Scientist: A tryptophan sits on a helix in this site, with two arginines farther along and loops nearby. The target is a flavodoxin-like domain-containing protein from leotiomyceta, and the design is a 64-residue minibinder.

The target sequence is: MPILIAYATSHGSTREIADRIASRLHANGLAVDCRPVDHVFSVENYSAVILGSAVHGSRWLLDAQKFLDVEAMGLQMKPTWAFSVGMAPTVRGSKWVRDRAVRRESQDIKETISRKVPKVRDHHLFAGKADGLAMSGPMRCLWSCMGGRFGDYRDWNEIDEWADVIAKELKLEGI

The starting binder is: STREQYEDQLHQFILRAELVAEYAEEFRRRRAAGEVSEADEEEYRRDARLNARELRRMARALSQ

Structure prediction before any mutation:
């Protein structure tokens, strides 16, 4: 049975991270099915699951929340990892405050996931991409005035390392 | 929606203000414990100025 990578995205940066994780698992000899959460009908036919979502207002997108609710029991029965993609790592200000914001947001999301799927193995929050062309004019203005930064802040080495750890764990379990 | 986006930004402002206060309190505890070097004091002063400036910027943006 393949590994499922299921994701929810607003503007594609989370999809690209999911695709990169899939590529790393493929490079490690694992069979992977990578698709949006709304194209997954059941987790039953997968040996493990990696579930990811973009983050708005410190919450996963609604589609990912619904998927988690519907599939909670099935996710409990198999190895499950989670990731988030957000812009907290990139907001202006001191490093101390930014790092703490990232940890707090990551921990809050993990606690929410763990209430529904107690056996989730890990949650990681990755920096994303803020594309000004994808935002409305008023939102661009508010984002910028609030200290938000535009650009691609994804750390592909961090993503690859996380995927490699998962791949190693899955191989040790005979998956 | 635009209202949800505004509410998200207000949430981020409140969270940032709370964290800046936590940083100040944590630094005061470290100082009282004798765990703060001169380099740490300089770093904290720089961080405090940055944090204050960004909080003012955020407050201004949200009041518009």
């Amino acid at each position: 049975m393949p590994i499922l990578i299921a994701y929810a995205t607003s503007h594609g940066s989370t999809r690209e991270i999911a695709d990169r994780i899939a590529s790393r698992l493929h490079a490690n000899g694992l069979a992977v099915d990578c698709r949006p959460v709304d194209h997954v009908f059941s987790v039953e036919n997968y040996s493990a699951v990696i579930l990811g979502s973009a983050v708005h207002g410190s919450r996963w997108l609604l589609d990912a929340q619904k998927f988690l609710d519907v599939e909670a029991m099935g996710l409990q029965m198999k190895p499950t990892w989670a990731f988030s993609v957000g812009m907290a790592p990139t907001v202006r200000g001191s490093k101390w405050v930014r790092d703490r914001a990232v940890r707090r947001e990551s921990q809050d999301i993990k606690e929410t996931i763990s209430r529904k799927v107690p056996k989730v193995r890990d949650h990681h929050l990755f920096a994303g991409k803020a594309d000004g062309l994808a935002m409305s004019g008023p939102m661009r203005c508010l984002w910028s005035c609030m200290g938000g930064r535009f650009g691609d802040y994804r750390d592909w080495n961090e993503i690859d390392e996380w995927a490699d750890v998962i791949a190693k764990e899955l191989k040790l379990e005979g998956i | 929606s635009t209202r949800e986006q505004y509410e998200d930004q207000l949430h981020q402002f409140i969270l940032r203000a709370e964290l800046v206060a936590e940083y100040a309190e944590e630094f005061r505890r470290r100082r009282a414990a004798g765990e703060v070097s001169e380099a740490d004091e300089e770093e904290y002063r720089r961080d405090a100025r940055l944090n204050a400036r960004e909080l003012r910027r955020m407050a201004r943006a949200l009041s518009q």

How do they meet?

Colleague: The structures and binding changes here all come from computation, not measurement. On the binder's first helix, L19 rests against target V97, R100 and A101, while Y23 meets that tryptophan, W96. Binder E18 and E22 form salt bridges to target R104, and E22 also pairs with target R100. From the second helix, binder N51 hydrogen-bonds to S94 in a target loop.

Scientist: What happens with E18W?

Colleague: Predicted affinity decreases sharply. The glutamate pairs with target R104, whereas the tryptophan candidate has no reliable docked position. A bulky, neutral ring may be a poor substitute for a negative charge beside that arginine. The starting sequence remains the working design.

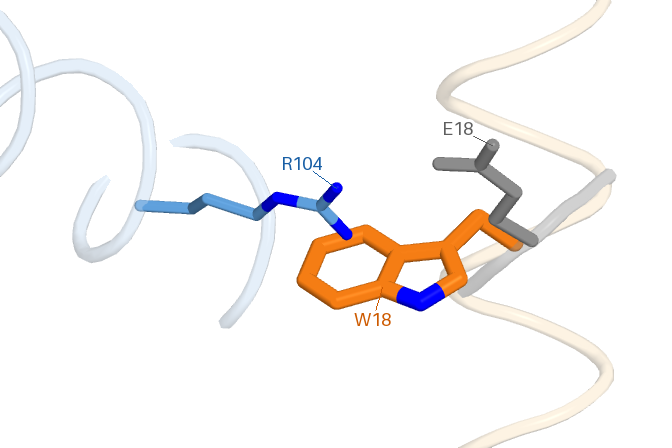
E18W is overlaid on the earlier pose beside target R104, with the old side chain gray, the new one orange and the target residue blue. The close-ups each come from a single predicted structure, whose polar contacts are dashed; a bond that most other predictions lack is treated as absent in the text.

Scientist: What about E18D+E54K?

Colleague: The pair is predicted to be very harmful and is dropped. Beforehand, binder E18 bridges to target R104, and binder E54 lies against target R92. Afterward, the placement is too uncertain to read contacts. Aspartate shortens one acid, and lysine puts a positive charge near an arginine. Repulsion is plausible, but this candidate cannot separate the edits.

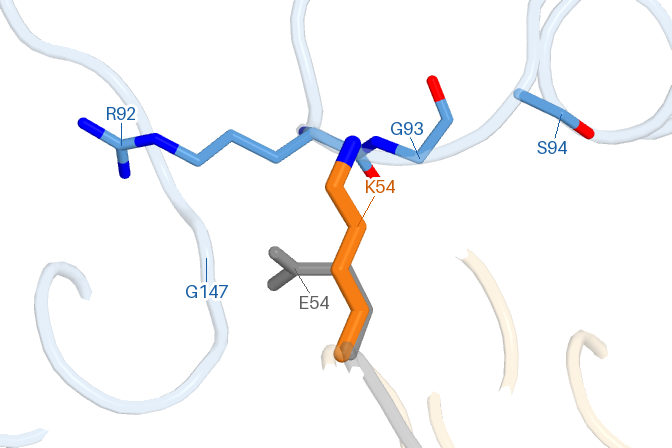
E54K is laid onto the earlier pose near target R92, G93, S94 and G147.

Scientist: How does N51D fare?

Colleague: Predicted affinity increases, and D51 enters the working design. Like asparagine, aspartate hydrogen-bonds to target S94, including its backbone, but it also fits against target S94 and V97. A charged acceptor of nearly the same size may hold this loop more firmly. Elsewhere, binder E22 gains contact with target W96, while binder Y23 and L62 lose their packing against target V97 and M146, respectively.

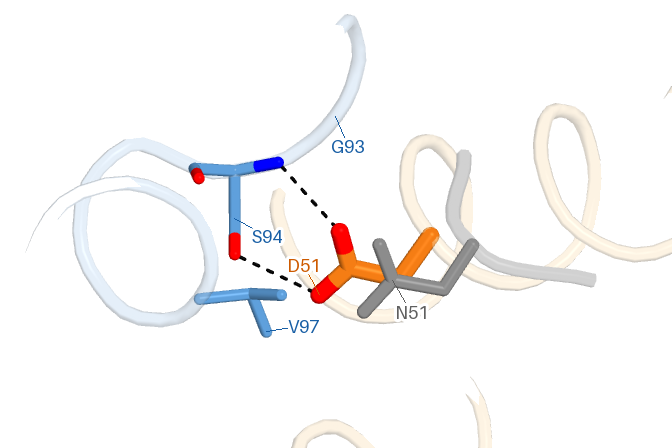
N51D is shown with target G93, S94 and V97.

Scientist: And V20L+E22S?

Colleague: There is a large decrease in predicted affinity, so neither edit stays. Binder V20 only grazes target V97, while binder E22 touches target W96 and pairs with R104. The candidate yields no dependable arrangement. Serine lacks the reach and charge for that salt bridge, and the larger leucine might crowd its neighbours, so either could contribute.

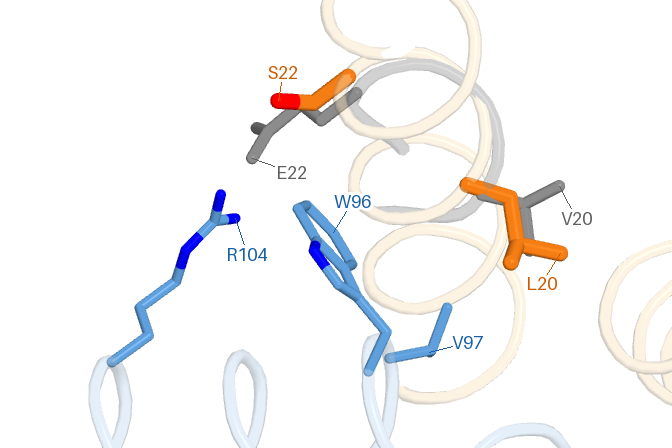
V20L+E22S is overlaid on the earlier pose with target W96, V97 and R104.

Scientist: What does R16L+D51N do?

Colleague: It is predicted to be harmful and is set aside. Binder R16 hydrogen-bonds to the backbone of target R92, whereas leucine merely brushes target V91 and V97. Asparagine keeps the hydrogen bonds to target S94 but loses the aspartate's packing. The binder also shifts, bringing its D8 and H11 into hydrogen bonds with target G57 and S58. Undoing N51D probably costs something, though the leucine's share is unknown.

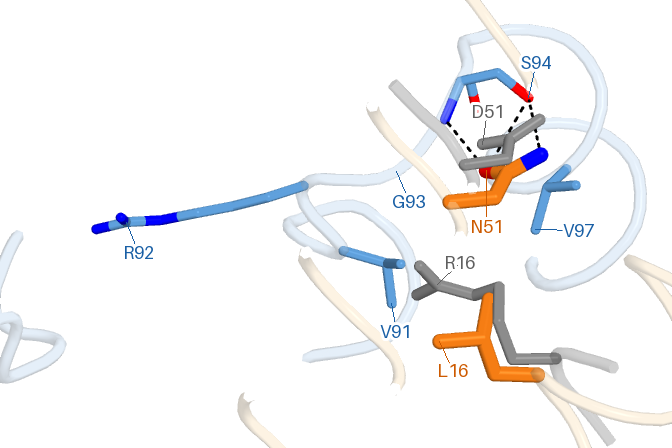
R16L+D51N appears with target V91, R92, G93, S94 and V97.

Scientist: What comes of D8N?

Colleague: Predicted affinity is about the same. The aspartate only skims target G57, and asparagine settles closer to it. Trading the charge for that contact brings no evident advantage, so the working design keeps D8.

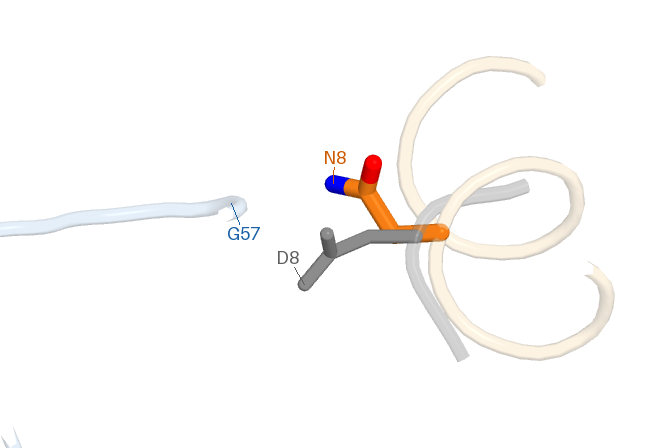
D8N is shown beside target G57.

Scientist: How about L19E+D47P?

Colleague: Predicted affinity falls steeply, and both edits are discarded. Binder L19 lies against target V97, R100 and A101, and binder D47 against target S94, but the candidate cannot be placed with confidence. Glutamate may bury a charge on a largely nonpolar patch, while proline may disrupt the binder's second helix because it cannot donate a backbone hydrogen bond.

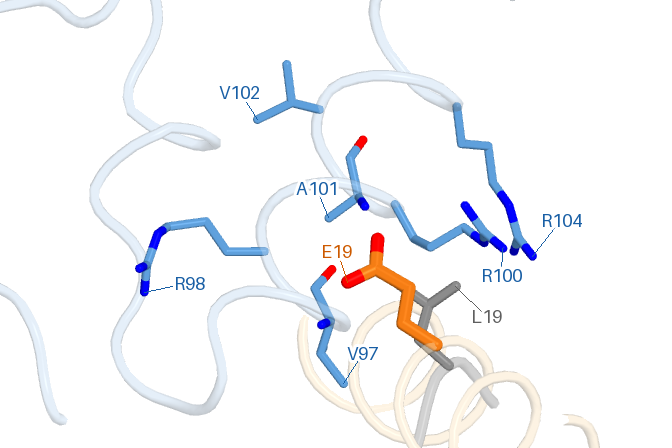
L19E is laid onto the earlier pose among target residues including V97, R100, A101 and R104.

Scientist: What is the result for R16V+L19V?

Colleague: Together they are predicted to be helpful, and both are carried forward. Binder position 16 trades its hydrogen bond to the target R92 backbone for packing against target V91. Binder V19 retains the leucine's contacts with target V97, R100 and A101 and adds W96, although binder E26 loses touch with that tryptophan. Binder D8 also gains hydrogen bonds to target H56 and the G57 backbone. Compact nonpolar side chains may let the helix sit more snugly, but neither valine can take the credit alone.

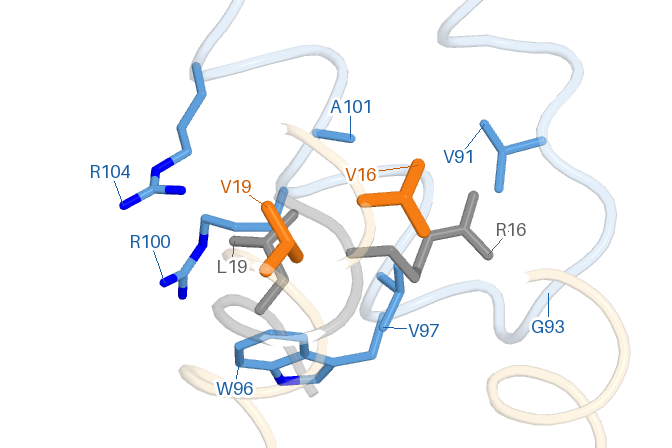
R16V+L19V is shown with target residues including V91, W96, V97, R100 and A101.

Scientist: And T2S?

Colleague: That edit is predicted to be harmless, with no real gain. Neither threonine nor serine makes lasting contact with the target from this end of the binder, which probably explains why losing a methyl group matters so little. T2 stays.

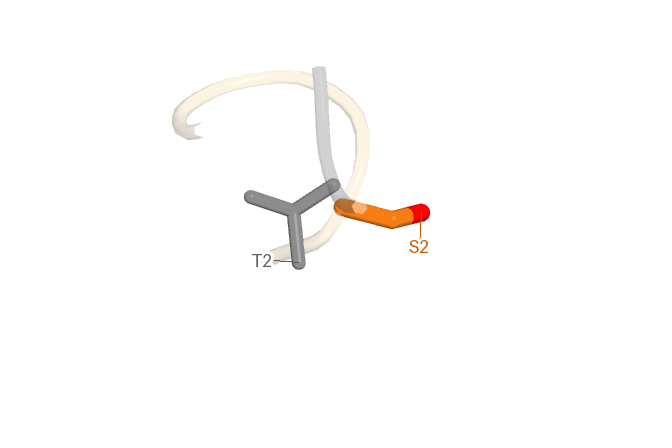
T2S is shown with no target residue close enough to draw.

Scientist: Where does L15F+D47Y lead?

Colleague: To a decrease in predicted affinity, so the working design is unchanged. Phenylalanine keeps the leucine's contacts with target A101 and R104 and adds G57 and E105. Tyrosine keeps the aspartate's contact with target S94 and reaches G93 and M146, hydrogen-bonding to the latter's backbone. However, the binder moves: its D8 loses the hydrogen bonds to target H56 and G57, and its E18 loses the bridge to target R104. The rings seem to gain local contacts at the expense of the overall fit.

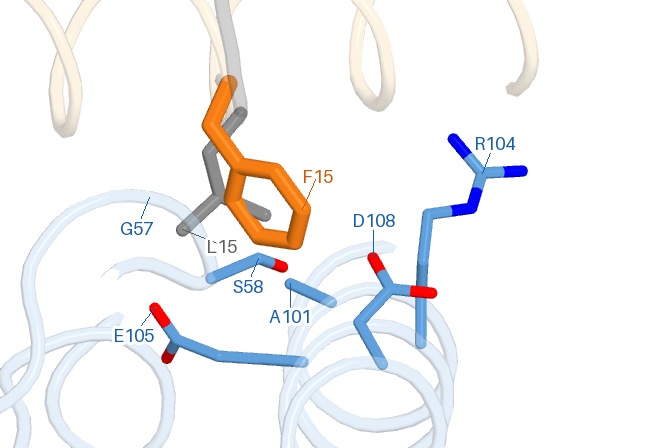
L15F is shown with the old binder laid onto the new pose, near target G57, A101, R104 and E105.

Scientist: What happens with D47K+D51K?

Colleague: This candidate is predicted to be strongly harmful and is not kept. Both aspartates touch target S94, with binder D51 supplying hydrogen bonds, and no trustworthy pose emerges with the lysines. Lysine is longer, positive and unable to accept those bonds, so it may suit this loop poorly, though the two positions are not tested separately here.

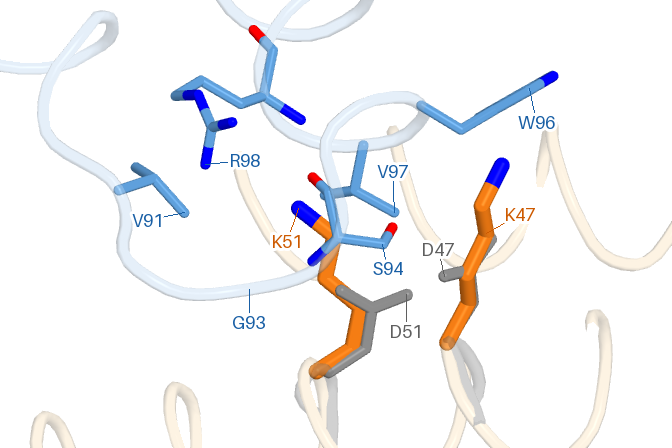
D47K+D51K is overlaid on the earlier pose near target G93, S94, W96, V97 and R98.

Scientist: What about V19Y?

Colleague: Predicted affinity decreases greatly, so V19 remains. Tyrosine still meets target V97, R100 and A101, but exchanges W96 for R104. Binder E22 and E26 also lose their salt bridges to target R100. The large ring probably disturbs the neighbouring charge pairs, suggesting that this patch prefers a smaller aliphatic side chain.

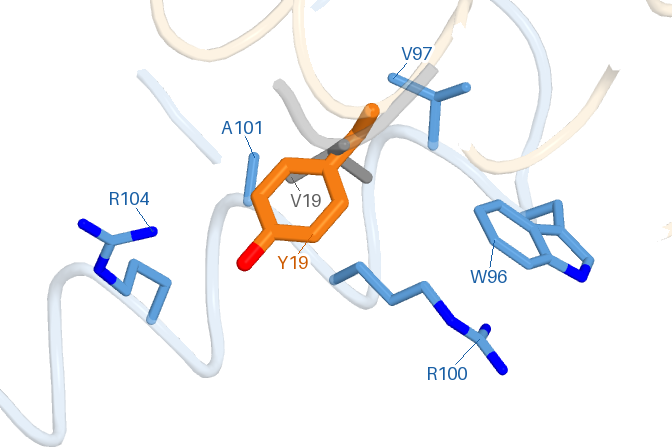
V19Y appears with target W96, V97, R100, A101 and R104.

Scientist: How does Q12L turn out?

Colleague: It increases predicted affinity and joins the working design. Glutamine makes only glancing contact with target M87, A88 and V91, whereas leucine nestles against A88 and V91. Binder E54 also gains contact with target G93. The target side chains around position 12 are nonpolar, so a hydrocarbon plausibly suits them better than an amide that needs hydrogen-bond partners.

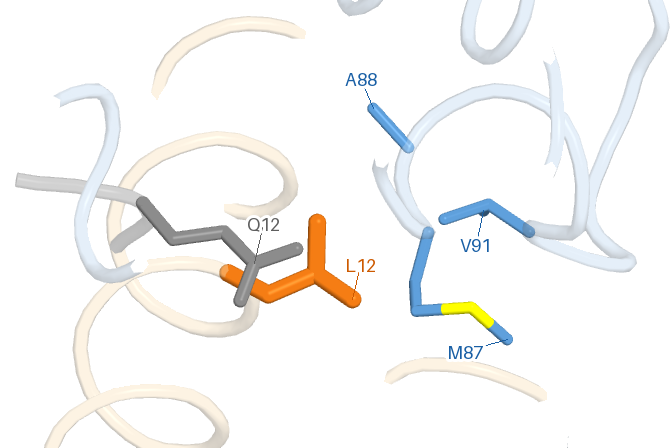
Q12L is shown with target M87, A88 and V91.

Scientist: What does H11Y do?

Colleague: It leaves predicted affinity essentially level. Histidine touches target G57 and S58 and hydrogen-bonds to the serine. Tyrosine retains only the G57 contact, while binder L12 picks up target M87. The changes may offset one another, or the hydrogen bond may be worth little. H11 is retained.

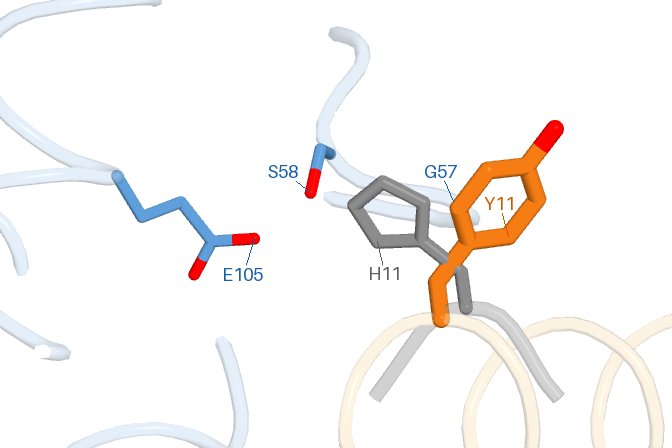
H11Y is shown near target G57, S58 and E105.

Scientist: And E18D by itself?

Colleague: It is predicted to be harmless, though no improvement, so E18 stays. The shorter acid gives up the salt bridge and scarcely reaches target R104. Binder E26 loses its bridge to target R100, while gains include binder E22 against target W96 and a hydrogen bond from binder R57 to the target G147 backbone. The bridge from position 18 thus appears dispensable here. That casts suspicion on E54K in the earlier pair, although the working design has changed since then.

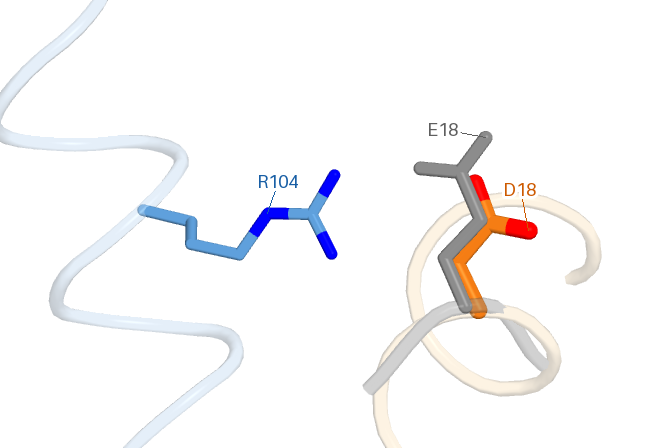
E18D is shown beside target R104.

Scientist: How does Y23F+D51V compare?

Colleague: Predicted affinity drops by a wide margin, and neither edit is adopted. Without its hydroxyl, binder residue 23 still meets target W96 but loses V97. Valine at 51 preserves packing against target S94 and V97, yet cannot make the aspartate's hydrogen bonds to S94. Losing those bonds is a likely cause, though Y23F may contribute too.

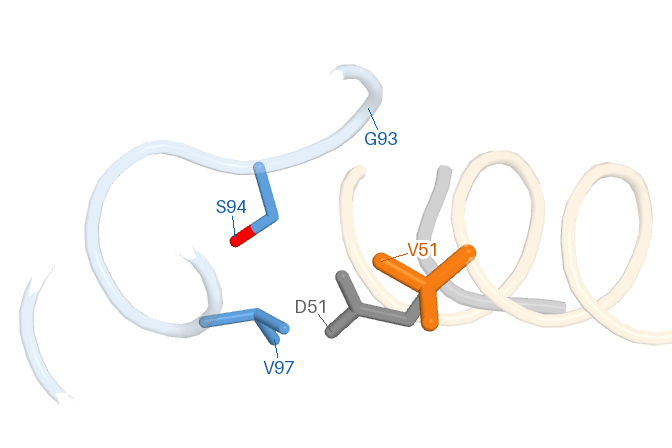
D51V appears with target G93, S94 and V97.

Scientist: What comes of D47E?

Colleague: Predicted affinity hardly moves, and D47 is kept. Either acid rests against target S94, so the extra length seems tolerated. Binder L12 and A61 gain contacts with target M87 and W143, respectively, while binder E26 loses its bridge to target R100 and binder E54 its contact with target G93.

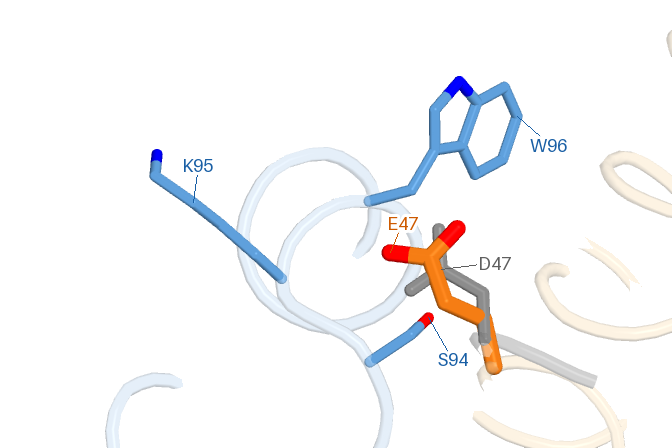
D47E is shown with target S94, K95 and W96.

Scientist: Which design is best overall?

Colleague: The one carrying Q12L+R16V+L19V+N51D. Its predicted affinity is far above that of the start, and its interface is modelled with confidence.

Its sequence is: STREQYEDQLHLFILVAEVVAEYAEEFRRRRAAGEVSEADEEEYRRDARLDARELRRMARALSQ

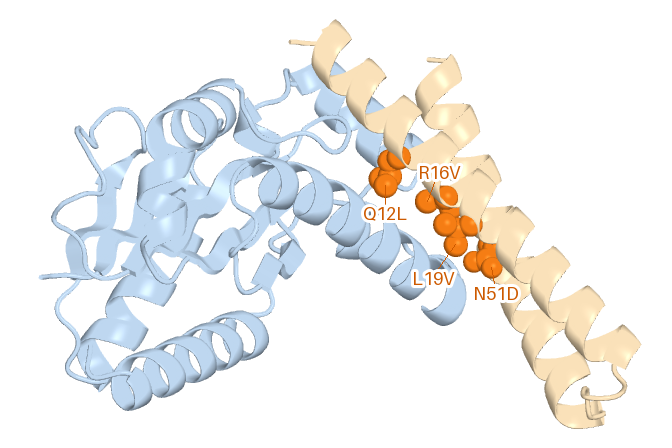
The whole final complex is shown with the target pale blue, the binder pale orange and the side chains that differ from the start as orange spheres.

Scientist: So what does this target want from a binder?

Colleague: The predictions favor modestly sized nonpolar side chains along the first helix: leucine at 12 against target A88 and V91, and valines at 16 and 19, supported as a pair, against target V91 and the patch formed by W96, V97, R100 and A101. On the second helix, they favor aspartate at 51, which both packs and hydrogen-bonds at target S94.

Around that core, the preferred design keeps Y23 against target W96, acids at 18, 22 and 26 facing target R100 and R104, and E54 beside target R92. The evidence for 22, 23 and 54 comes from contacts and combined edits, and for 26 from contacts alone. Binder positions 2, 8, 11, 18 and 47 each tolerate a fairly conservative edit.

The predictions argue against large rings at binder positions 18 and 19. Less directly, because the edits come in pairs, they also discourage rings at 15 and 47 together, a charge at 19, proline at 47, removing the acid at 22 or 51, and lysines facing the target loop from R92 to S94.